# Tuning a minibinder against a DUF7674 protein

The target is a DUF7674 domain-containing protein from Weeksellaceae: MMKVQMQTINQKIAVEYLKFFYPPLRNEITQLSVQDNFAGVIQATINYLKDLLQESKINIIAHHIKLMDWIYRNGNSYVRTVIENLFVRSFESFKKHAKIQHWKLLYQYMPVSFQIIYNEQQKQDQMYFGK

The starting binder has 76 residues: MEFTESELEALVKAIKALLALADSGSPESRRSAASLRRYLSEAMVRGPENIVESAKEHARRKGYERALKVIEEALR

Co-folded model of the target and the binder:
């Protein structure tokens, strides 16, 4: 009872970080945040990274994945859940649409925490859908 | 690897100040805010110890006087 709970990143703080590190998305993130749509904010970041994939900007994508991991590691349960279920889940789409050498680089640059989550999601999908 | 509550609060304050600086509209303010964004993003990936103090020293070394001032005022 004497311990003070350390403050963690809630969705409002995460939005400030995302506006700063995703400047082309600032207006879209602001509008979605006003609507209390944090899942929509995360989806907007995913869409932006998919656009970068089409431009083959792999190092920039990998850097943004590491910044999202920073939010994840310091986030509350809601922020972490949205990142796992949308952002990390989206790596399946990156794998399907990337050239094999680009996916290999993204996976190698991916934080270990996200690799673990991604692999567990793929394992669960395999077991559930008969693969 | 852990970020203290104090360090997180300082980083959020600095980020908000730099967002406001970029909105001030001057080309110099936008350039310095963008440079500090790149610096902060790299520093966050490497490790966060004294990240805001390191960003202030970077701004000082580069001569980003207005950016340094808005960060210092935000941390007051």
């Amino acid at each position: 009872m004497m311990k003070v709970q350390m403050q963690t990143i809630n969705q409002k703080i995460a939005v400030e970080y995302l506006k700063f590190f995703y400047p082309p998305l600032r207006n879209e993130i602001t509008q979605l945040s006003v609507q209390d749509n944090f899942a929509g904010v995360i989806q907007a970041t995913i869409n932006y990274l998919k656009d970068l994939l089409q431009e083959s900007k792999i190092n920039i994508i990998a850097h943004h994945i590491k910044l999202m991991d920073w939010i994840y590691r310091n986030g509350n349960s809601y922020v972490r859940t949205v990142i796992e279920n949308l952002f990390v889940r989206s790596f399946e789409s990156f794998k399907k649409h990337a050239k094999i050498q680009h996916w290999k680089l993204l996976y190698q640059y991916m934080p270990v925490s996200f690799q673990i989550i991604y692999n567990e999601q793929q394992k669960q999908d395999q077991m559930y859908f008969g693969k | 690897m852990e970020f203290t509550e104090s360090e997180l609060e300082a980083l959020v304050k600095a980020i908000k100040a730099l967002l406001a600086l970029a909105d001030s509209g001057s080309p110099e303010s936008r350039r310095s805010a963008a440079s500090l964004r790149r610096y902060l993003s790299e520093a966050m990936v490497r490790g966060p110890e004294n990240i805001v103090e390191s960003a202030k020293e970077h701004a000082r070394r580069k001569g980003y006087e207005r950016a340094l001032k808005v960060i210092e005022e935000a941390l007051r």

The site is mostly helical. The target's aromatic Tyr17, Phe20, Phe21 and Trp70 form a hydrophobic patch with Leu67, accompanied by its polar Thr8, Glu16, Arg26, His63 and Lys66. The binder meets this surface with its first two helices.

Every structure here is modeled, so read each binding effect as a prediction rather than a measurement. Each round edits the baseline, meaning the best binder so far.

## Round 1: Arg37Leu and Val45Leu

Where does this pair of helix 2 edits stand against the baseline?

Result: Far behind in predicted binding. Binder Arg37 originally lies against target Phe20, Phe21 and Pro23, and binder Val45 against target His63 and Lys66. The variant cannot be placed reliably, and neither edit can be blamed alone.

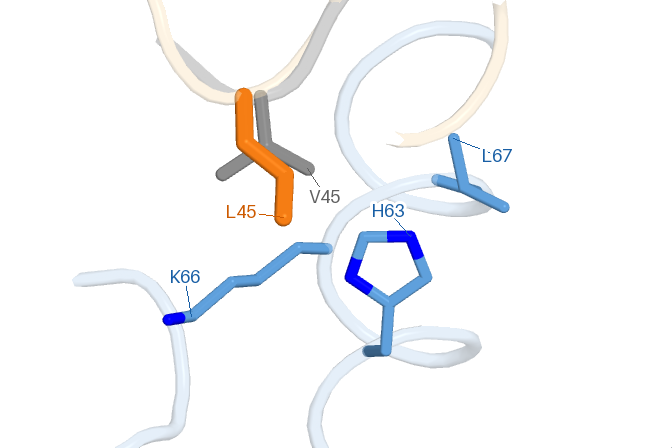
Val45Leu overlaid on the earlier pose, with the old side chain gray, the new one orange, and target His63, Lys66 and Leu67 blue. Dashes in these pictures mark polar contacts in a single prediction; some don't hold up in repeat predictions, and the text doesn't count them.

## Round 2: Leu8Thr and Val45Ile

Would these two edits hurt the binder's grip?

Result: No, the predicted grip improves greatly, and both enter the baseline. On helix 1, Leu8 touches target Ile9 and Trp70, whereas threonine meets target Ile13 and hydrogen-bonds to target Thr8. Binder Ile45 keeps valine's partners and adds target Leu67. Either the polar pairing or the added hydrophobic surface could explain the gain.

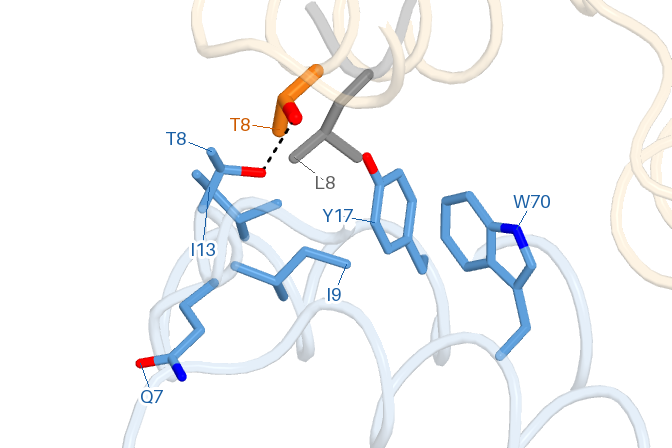
Leu8Thr near target Thr8, Ile9, Ile13 and Trp70.

## Round 3: Lys16His

Would Lys16His bind more weakly than the baseline, or more strongly?

Result: Much more weakly, by prediction. Lys16 on binder helix 1 rests against target Glu16, but with histidine no dependable binding arrangement emerges. A shorter, mostly neutral side chain may be a poor partner for that acid.

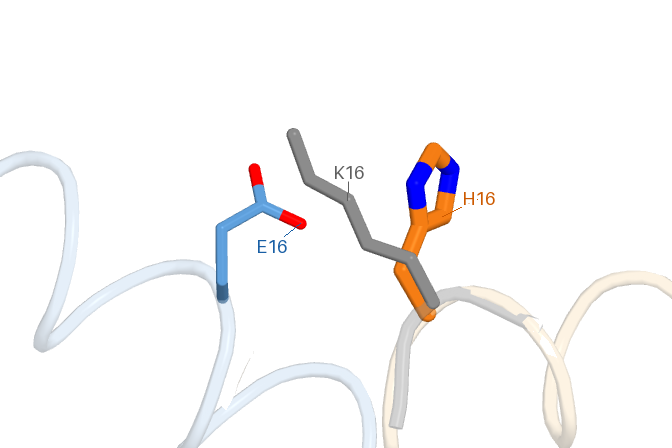
Lys16His overlaid on the earlier pose, beside target Glu16.

## Round 4: Ser41Thr and Glu49Phe

Should we expect this pair to boost binding?

Result: No, expect a steep decline. Binder Ser41 sits among target Phe21, His63 and Leu67, hydrogen-bonding to the histidine, while binder loop residue Glu49 has no lasting target contact. The variant's placement is uncertain. Threonine's extra methyl may crowd the site, though the loop edit could also matter.

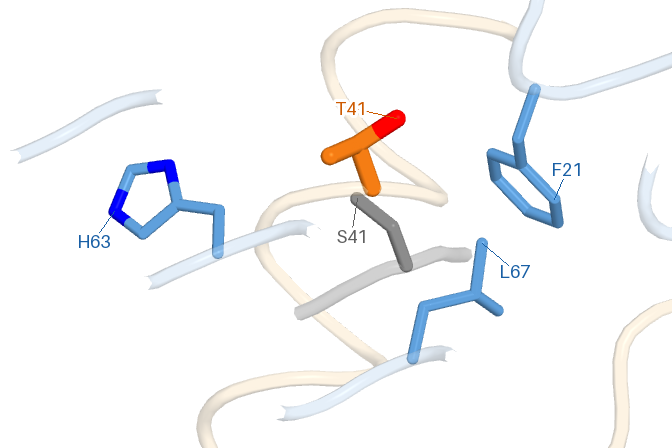
Ser41Thr with target Phe21, His63 and Leu67.

## Round 5: Ile45Leu

How does Ile45Leu compare with the baseline?

Result: It falls far behind in predicted binding. Leucine keeps isoleucine's contacts with target Lys66 and Leu67 but loses His63. The side chains are isomers, so shape probably matters: branching next to the backbone, as in isoleucine and valine, may fit better.

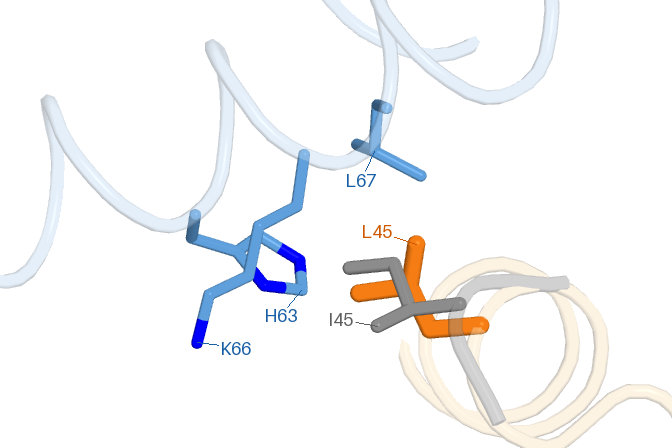
Ile45Leu with target His63, Lys66 and Leu67.

## Round 6: Ala33Lys

Would Ala33Lys loosen the binder's hold?

Result: Yes, predicted binding weakens sharply. Ala33 on binder helix 2 has no consistent target partner, and the lysine variant finds no convincing placement. The contacts offer no explanation, though a long side chain may not fit here.

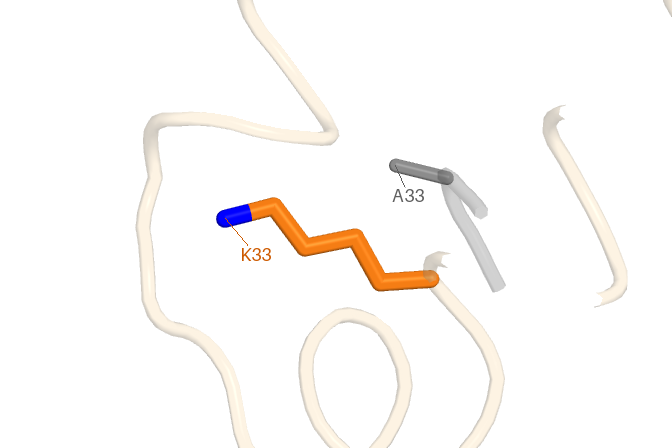
Ala33Lys overlaid on the earlier pose, with no target residue close enough to draw.

## Round 7: Leu19Phe and Arg37Leu

Is binding weaker or stronger with both edits?

Result: Much weaker, the prediction says. The binder adopts a different pose. Its residue 19 keeps target Phe20 but trades Arg26 for Tyr17. Its residue 37 loses target Phe20, Phe21 and Pro23, including a hydrogen bond to Phe20's backbone, and instead bonds through its own backbone to target Tyr17. Leucine lacks arginine's reach and polar tip, a plausible cause, but Arg37Leu is not tested alone.

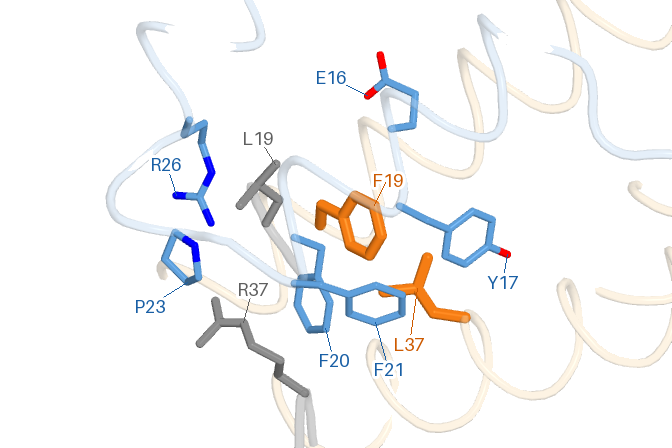
Leu19Phe and Arg37Leu with target Tyr17, Phe20, Phe21, Pro23 and Arg26.

## Round 8: Pro48Glu

Is Pro48Glu likely to boost binding?

Result: Yes, a boost is predicted, and the edit joins the baseline. Neither residue at this loop position steadily touches the target. Elsewhere, binder Thr4, Glu5 and Met44 gain contacts with target Met6, Thr8 and Leu67 respectively, while binder Phe3 leaves target Trp70. The benefit looks indirect, perhaps from relaxing a loop that proline constrains.

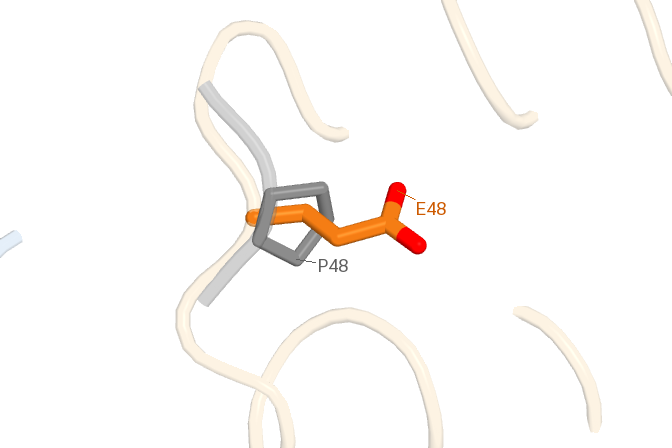
Pro48Glu, with no target residue close enough to draw.

## Round 9: Gly47Asp

Where does Gly47Asp land relative to the baseline?

Result: Far behind, as modeled. The loop glycine has no regular target partner, and aspartate forms a salt bridge with target Arg73. However, the pose shifts, separating binder Thr4 from target Met6 and binder Ile45 from target Leu67. The loop may need glycine's backbone freedom more than a charge pair.

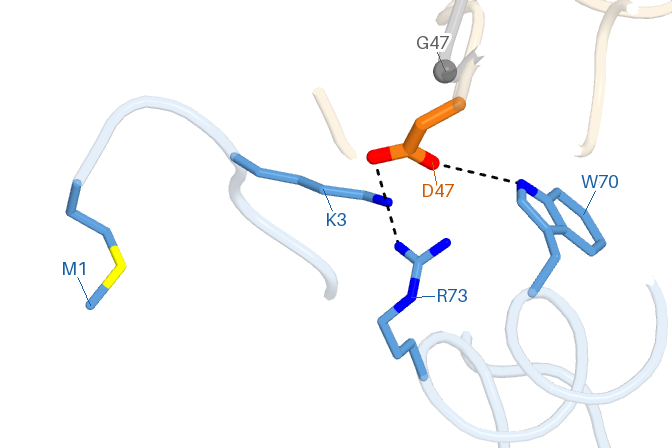
Gly47Asp with target Met1, Lys3, Trp70 and Arg73.

## Round 10: Ser41Val

Would Ser41Val hurt the binder's grip?

Result: Yes, a large loss is predicted. Valine still touches target Phe21, His63 and Leu67, but has no hydroxyl to hydrogen-bond to the histidine. The threonine variant in round 4 keeps a hydroxyl and also fares badly, so bulk may matter too, although that variant carries a second edit.

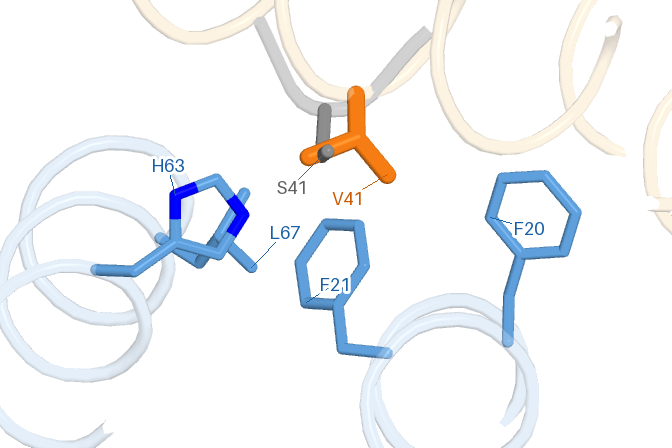
Ser41Val with target Phe20, Phe21, His63 and Leu67.

## Round 11: Ala33Leu

Would Ala33Leu make binding weaker or stronger?

Result: Far weaker, by prediction. In this baseline, alanine just grazes target Phe20. Leucine makes no lasting contact, the pose shifts, and the binder's N-terminal end loses packing against target Met6 and Thr8. Like lysine, leucine may extend too far.

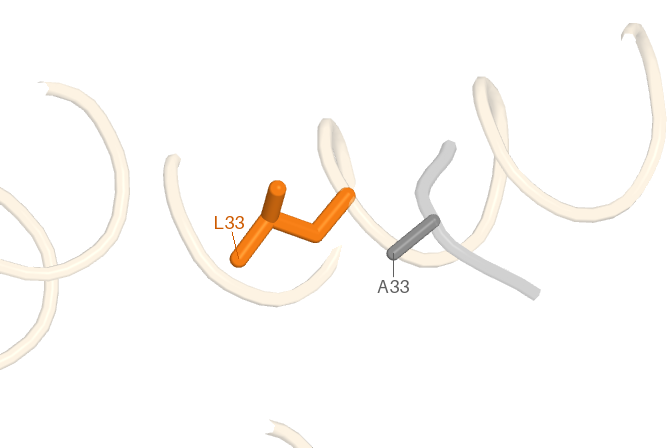
Ala33Leu, with the old binder overlaid on the new pose and no target residue close enough to draw.

## Round 12: Met44Phe

Should we expect tighter binding from Met44Phe?

Result: No, expect a large drop. Met44 on binder helix 2 nestles among target Phe21, Leu67 and Trp70, while the variant has no trustworthy bound position. A rigid ring probably cannot follow a surface that flexible methionine adapts to.

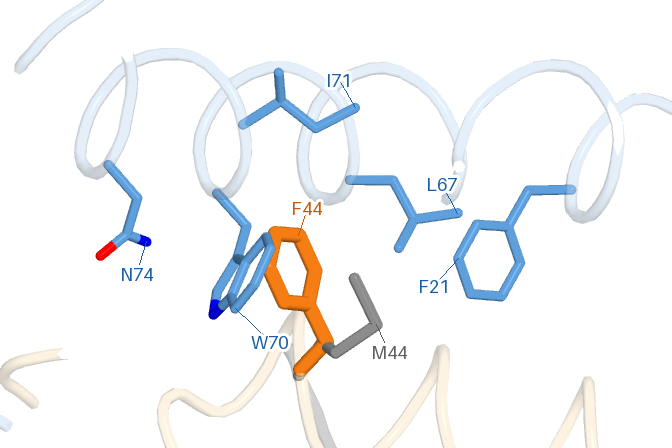
Met44Phe overlaid on the earlier pose, near target Phe21, Leu67 and Trp70.

## Round 13: Leu11Tyr

Is Leu11Tyr ahead of the baseline or behind it?

Result: Far behind in predicted binding. Leu11 on binder helix 1 lies against target Tyr17 and Trp70. With tyrosine, the complex becomes uncertain, suggesting little room for a larger, more polar side chain beside those rings.

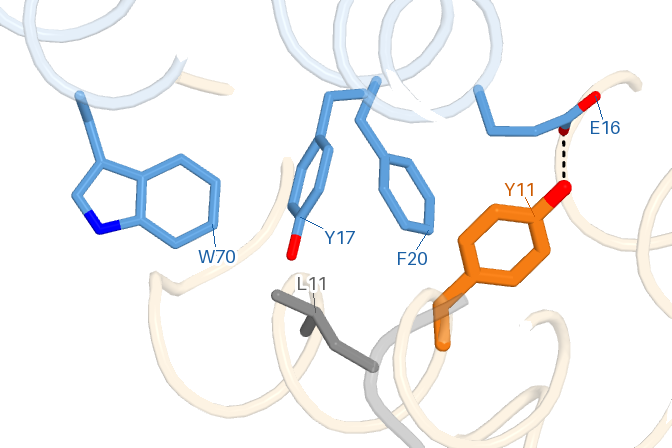
Leu11Tyr with target Glu16, Tyr17, Phe20 and Trp70.

## Round 14: Thr8Leu

Would Thr8Leu, which restores the starting residue, weaken the grip?

Result: Yes, predicted binding falls steeply. Leucine still touches target Thr8 but loses the hydrogen bond to it, along with the contact to target Ile13. This reversal isolates position 8 and supports a real contribution from threonine in round 2, probably through its small size and hydroxyl.

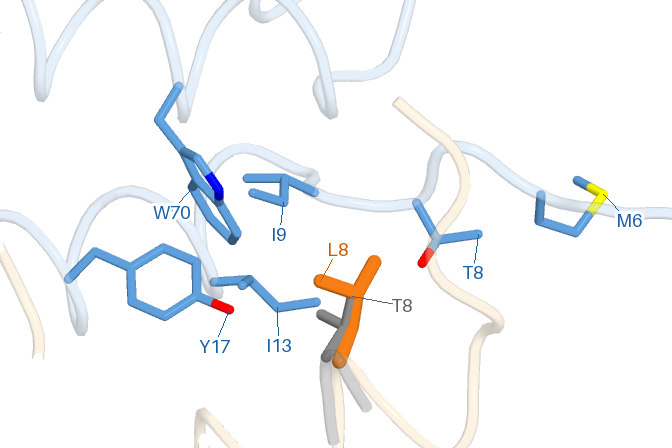
Thr8Leu near target Thr8, Ile9, Ile13 and Tyr17.

## Round 15: Asp23Trp

Does Asp23Trp bind more weakly or more strongly?

Result: More weakly, as modeled. Tryptophan leans against target Arg26 but cannot replace aspartate's salt bridge to it. Binder Leu19 also loses target Phe20, and binder Arg37 loses its hydrogen bond to that residue's backbone. Complementary charge seems more useful here than extra surface.

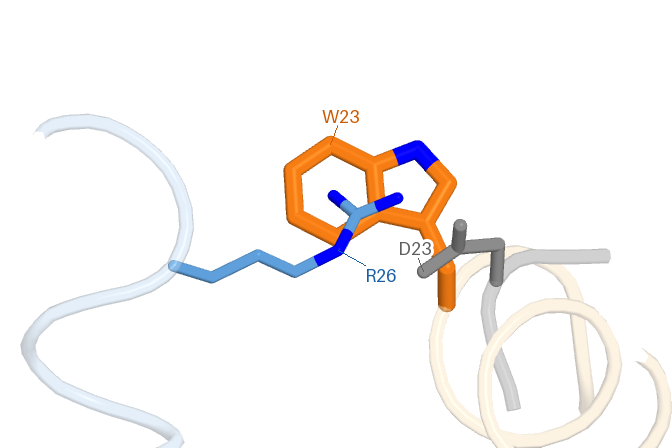
Asp23Trp beside target Arg26.

## Round 16: Ala33Val

Should we expect Ala33Val to boost binding?

Result: Yes, a gain is predicted, and the edit enters the baseline. Valine turns alanine's glancing touch on target Phe20 into proper packing, although binder Ile45 loses target Leu67. Given the lysine and leucine results, a compact hydrophobic group seems just large enough to reach the ring without disturbing the pose.

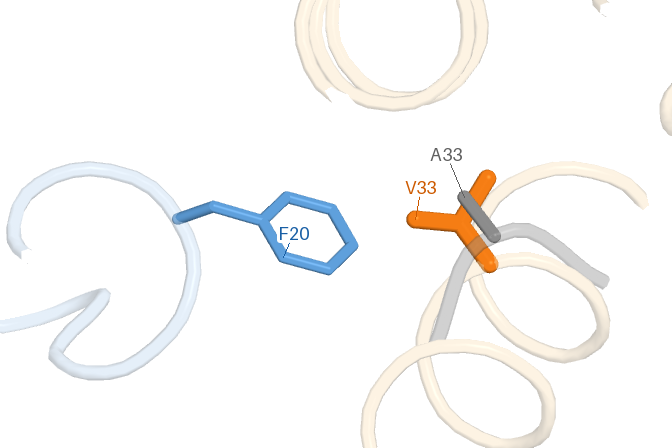
Ala33Val beside target Phe20.

## Round 17: Met44Tyr

Where does Met44Tyr stand against the baseline?

Result: Far behind in predicted binding. Tyrosine keeps target Phe21 and Leu67 and gains His64, but loses both packing and a backbone hydrogen bond with target Trp70. The pose shifts, pulling binder Thr8 off target Thr8 and Ile13. As with phenylalanine, a ring appears to fit poorly here.

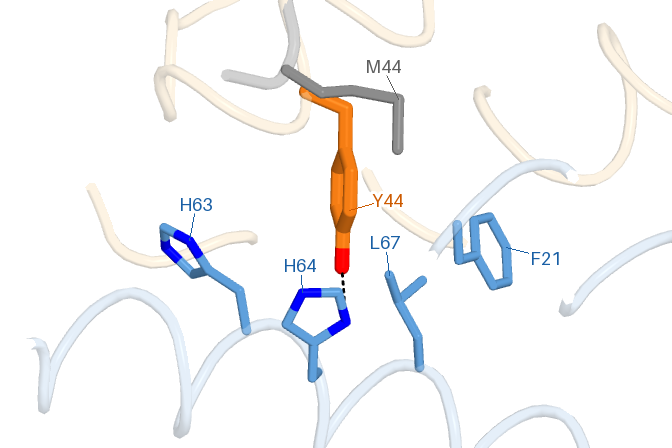
Met44Tyr, with the old binder overlaid on the new pose, near target Phe21, His63, His64 and Leu67.

## The final design

The best design comes from round 16 and carries Leu8Thr, Ala33Val, Val45Ile and Pro48Glu. It is predicted to bind far better than the start, with a confidently modeled interface.

Its sequence is: MEFTESETEALVKAIKALLALADSGSPESRRSVASLRRYLSEAMIRGEENIVESAKEHARRKGYERALKVIEEALR

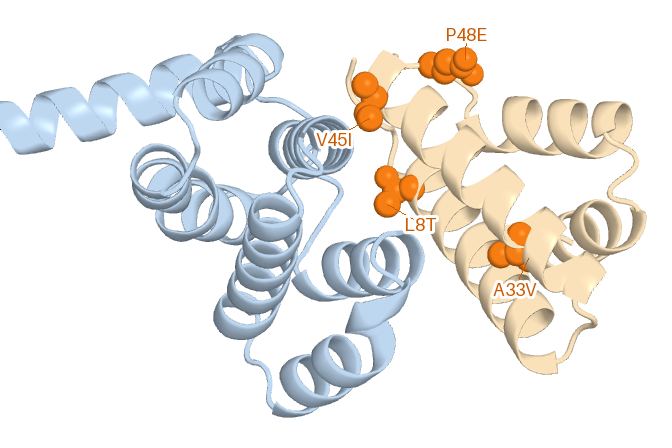
The final complex, with the target pale blue, the binder pale orange and side chains that differ from the start as orange spheres.

## What this target wants

The predictions favor aliphatic side chains against the target's aromatic patch. Binder Leu11, Val12, Ile15, Leu18, Leu19 and Leu40 cover target Tyr17, Phe20 and Phe21. On binder helix 2, the preferred shapes are compact valine at 33, flexible methionine at 44, and isoleucine over leucine at 45.

They also favor matched polar partners: binder Thr8 with target Thr8, binder Lys16 with target Glu16, binder Asp23 with target Arg26, binder Arg37 with the backbone of target Phe20, and the small binder Ser41 with target His63. In the binder's loop, they prefer glycine at 47 and glutamate at 48.

The modeled results argue against rings at binder positions 11, 16, 23 and 44, long side chains at 33, and hydrophobic replacements for the hydroxyls at 8 and 41. Even a new salt bridge may not pay off if it shifts the rest of the interface.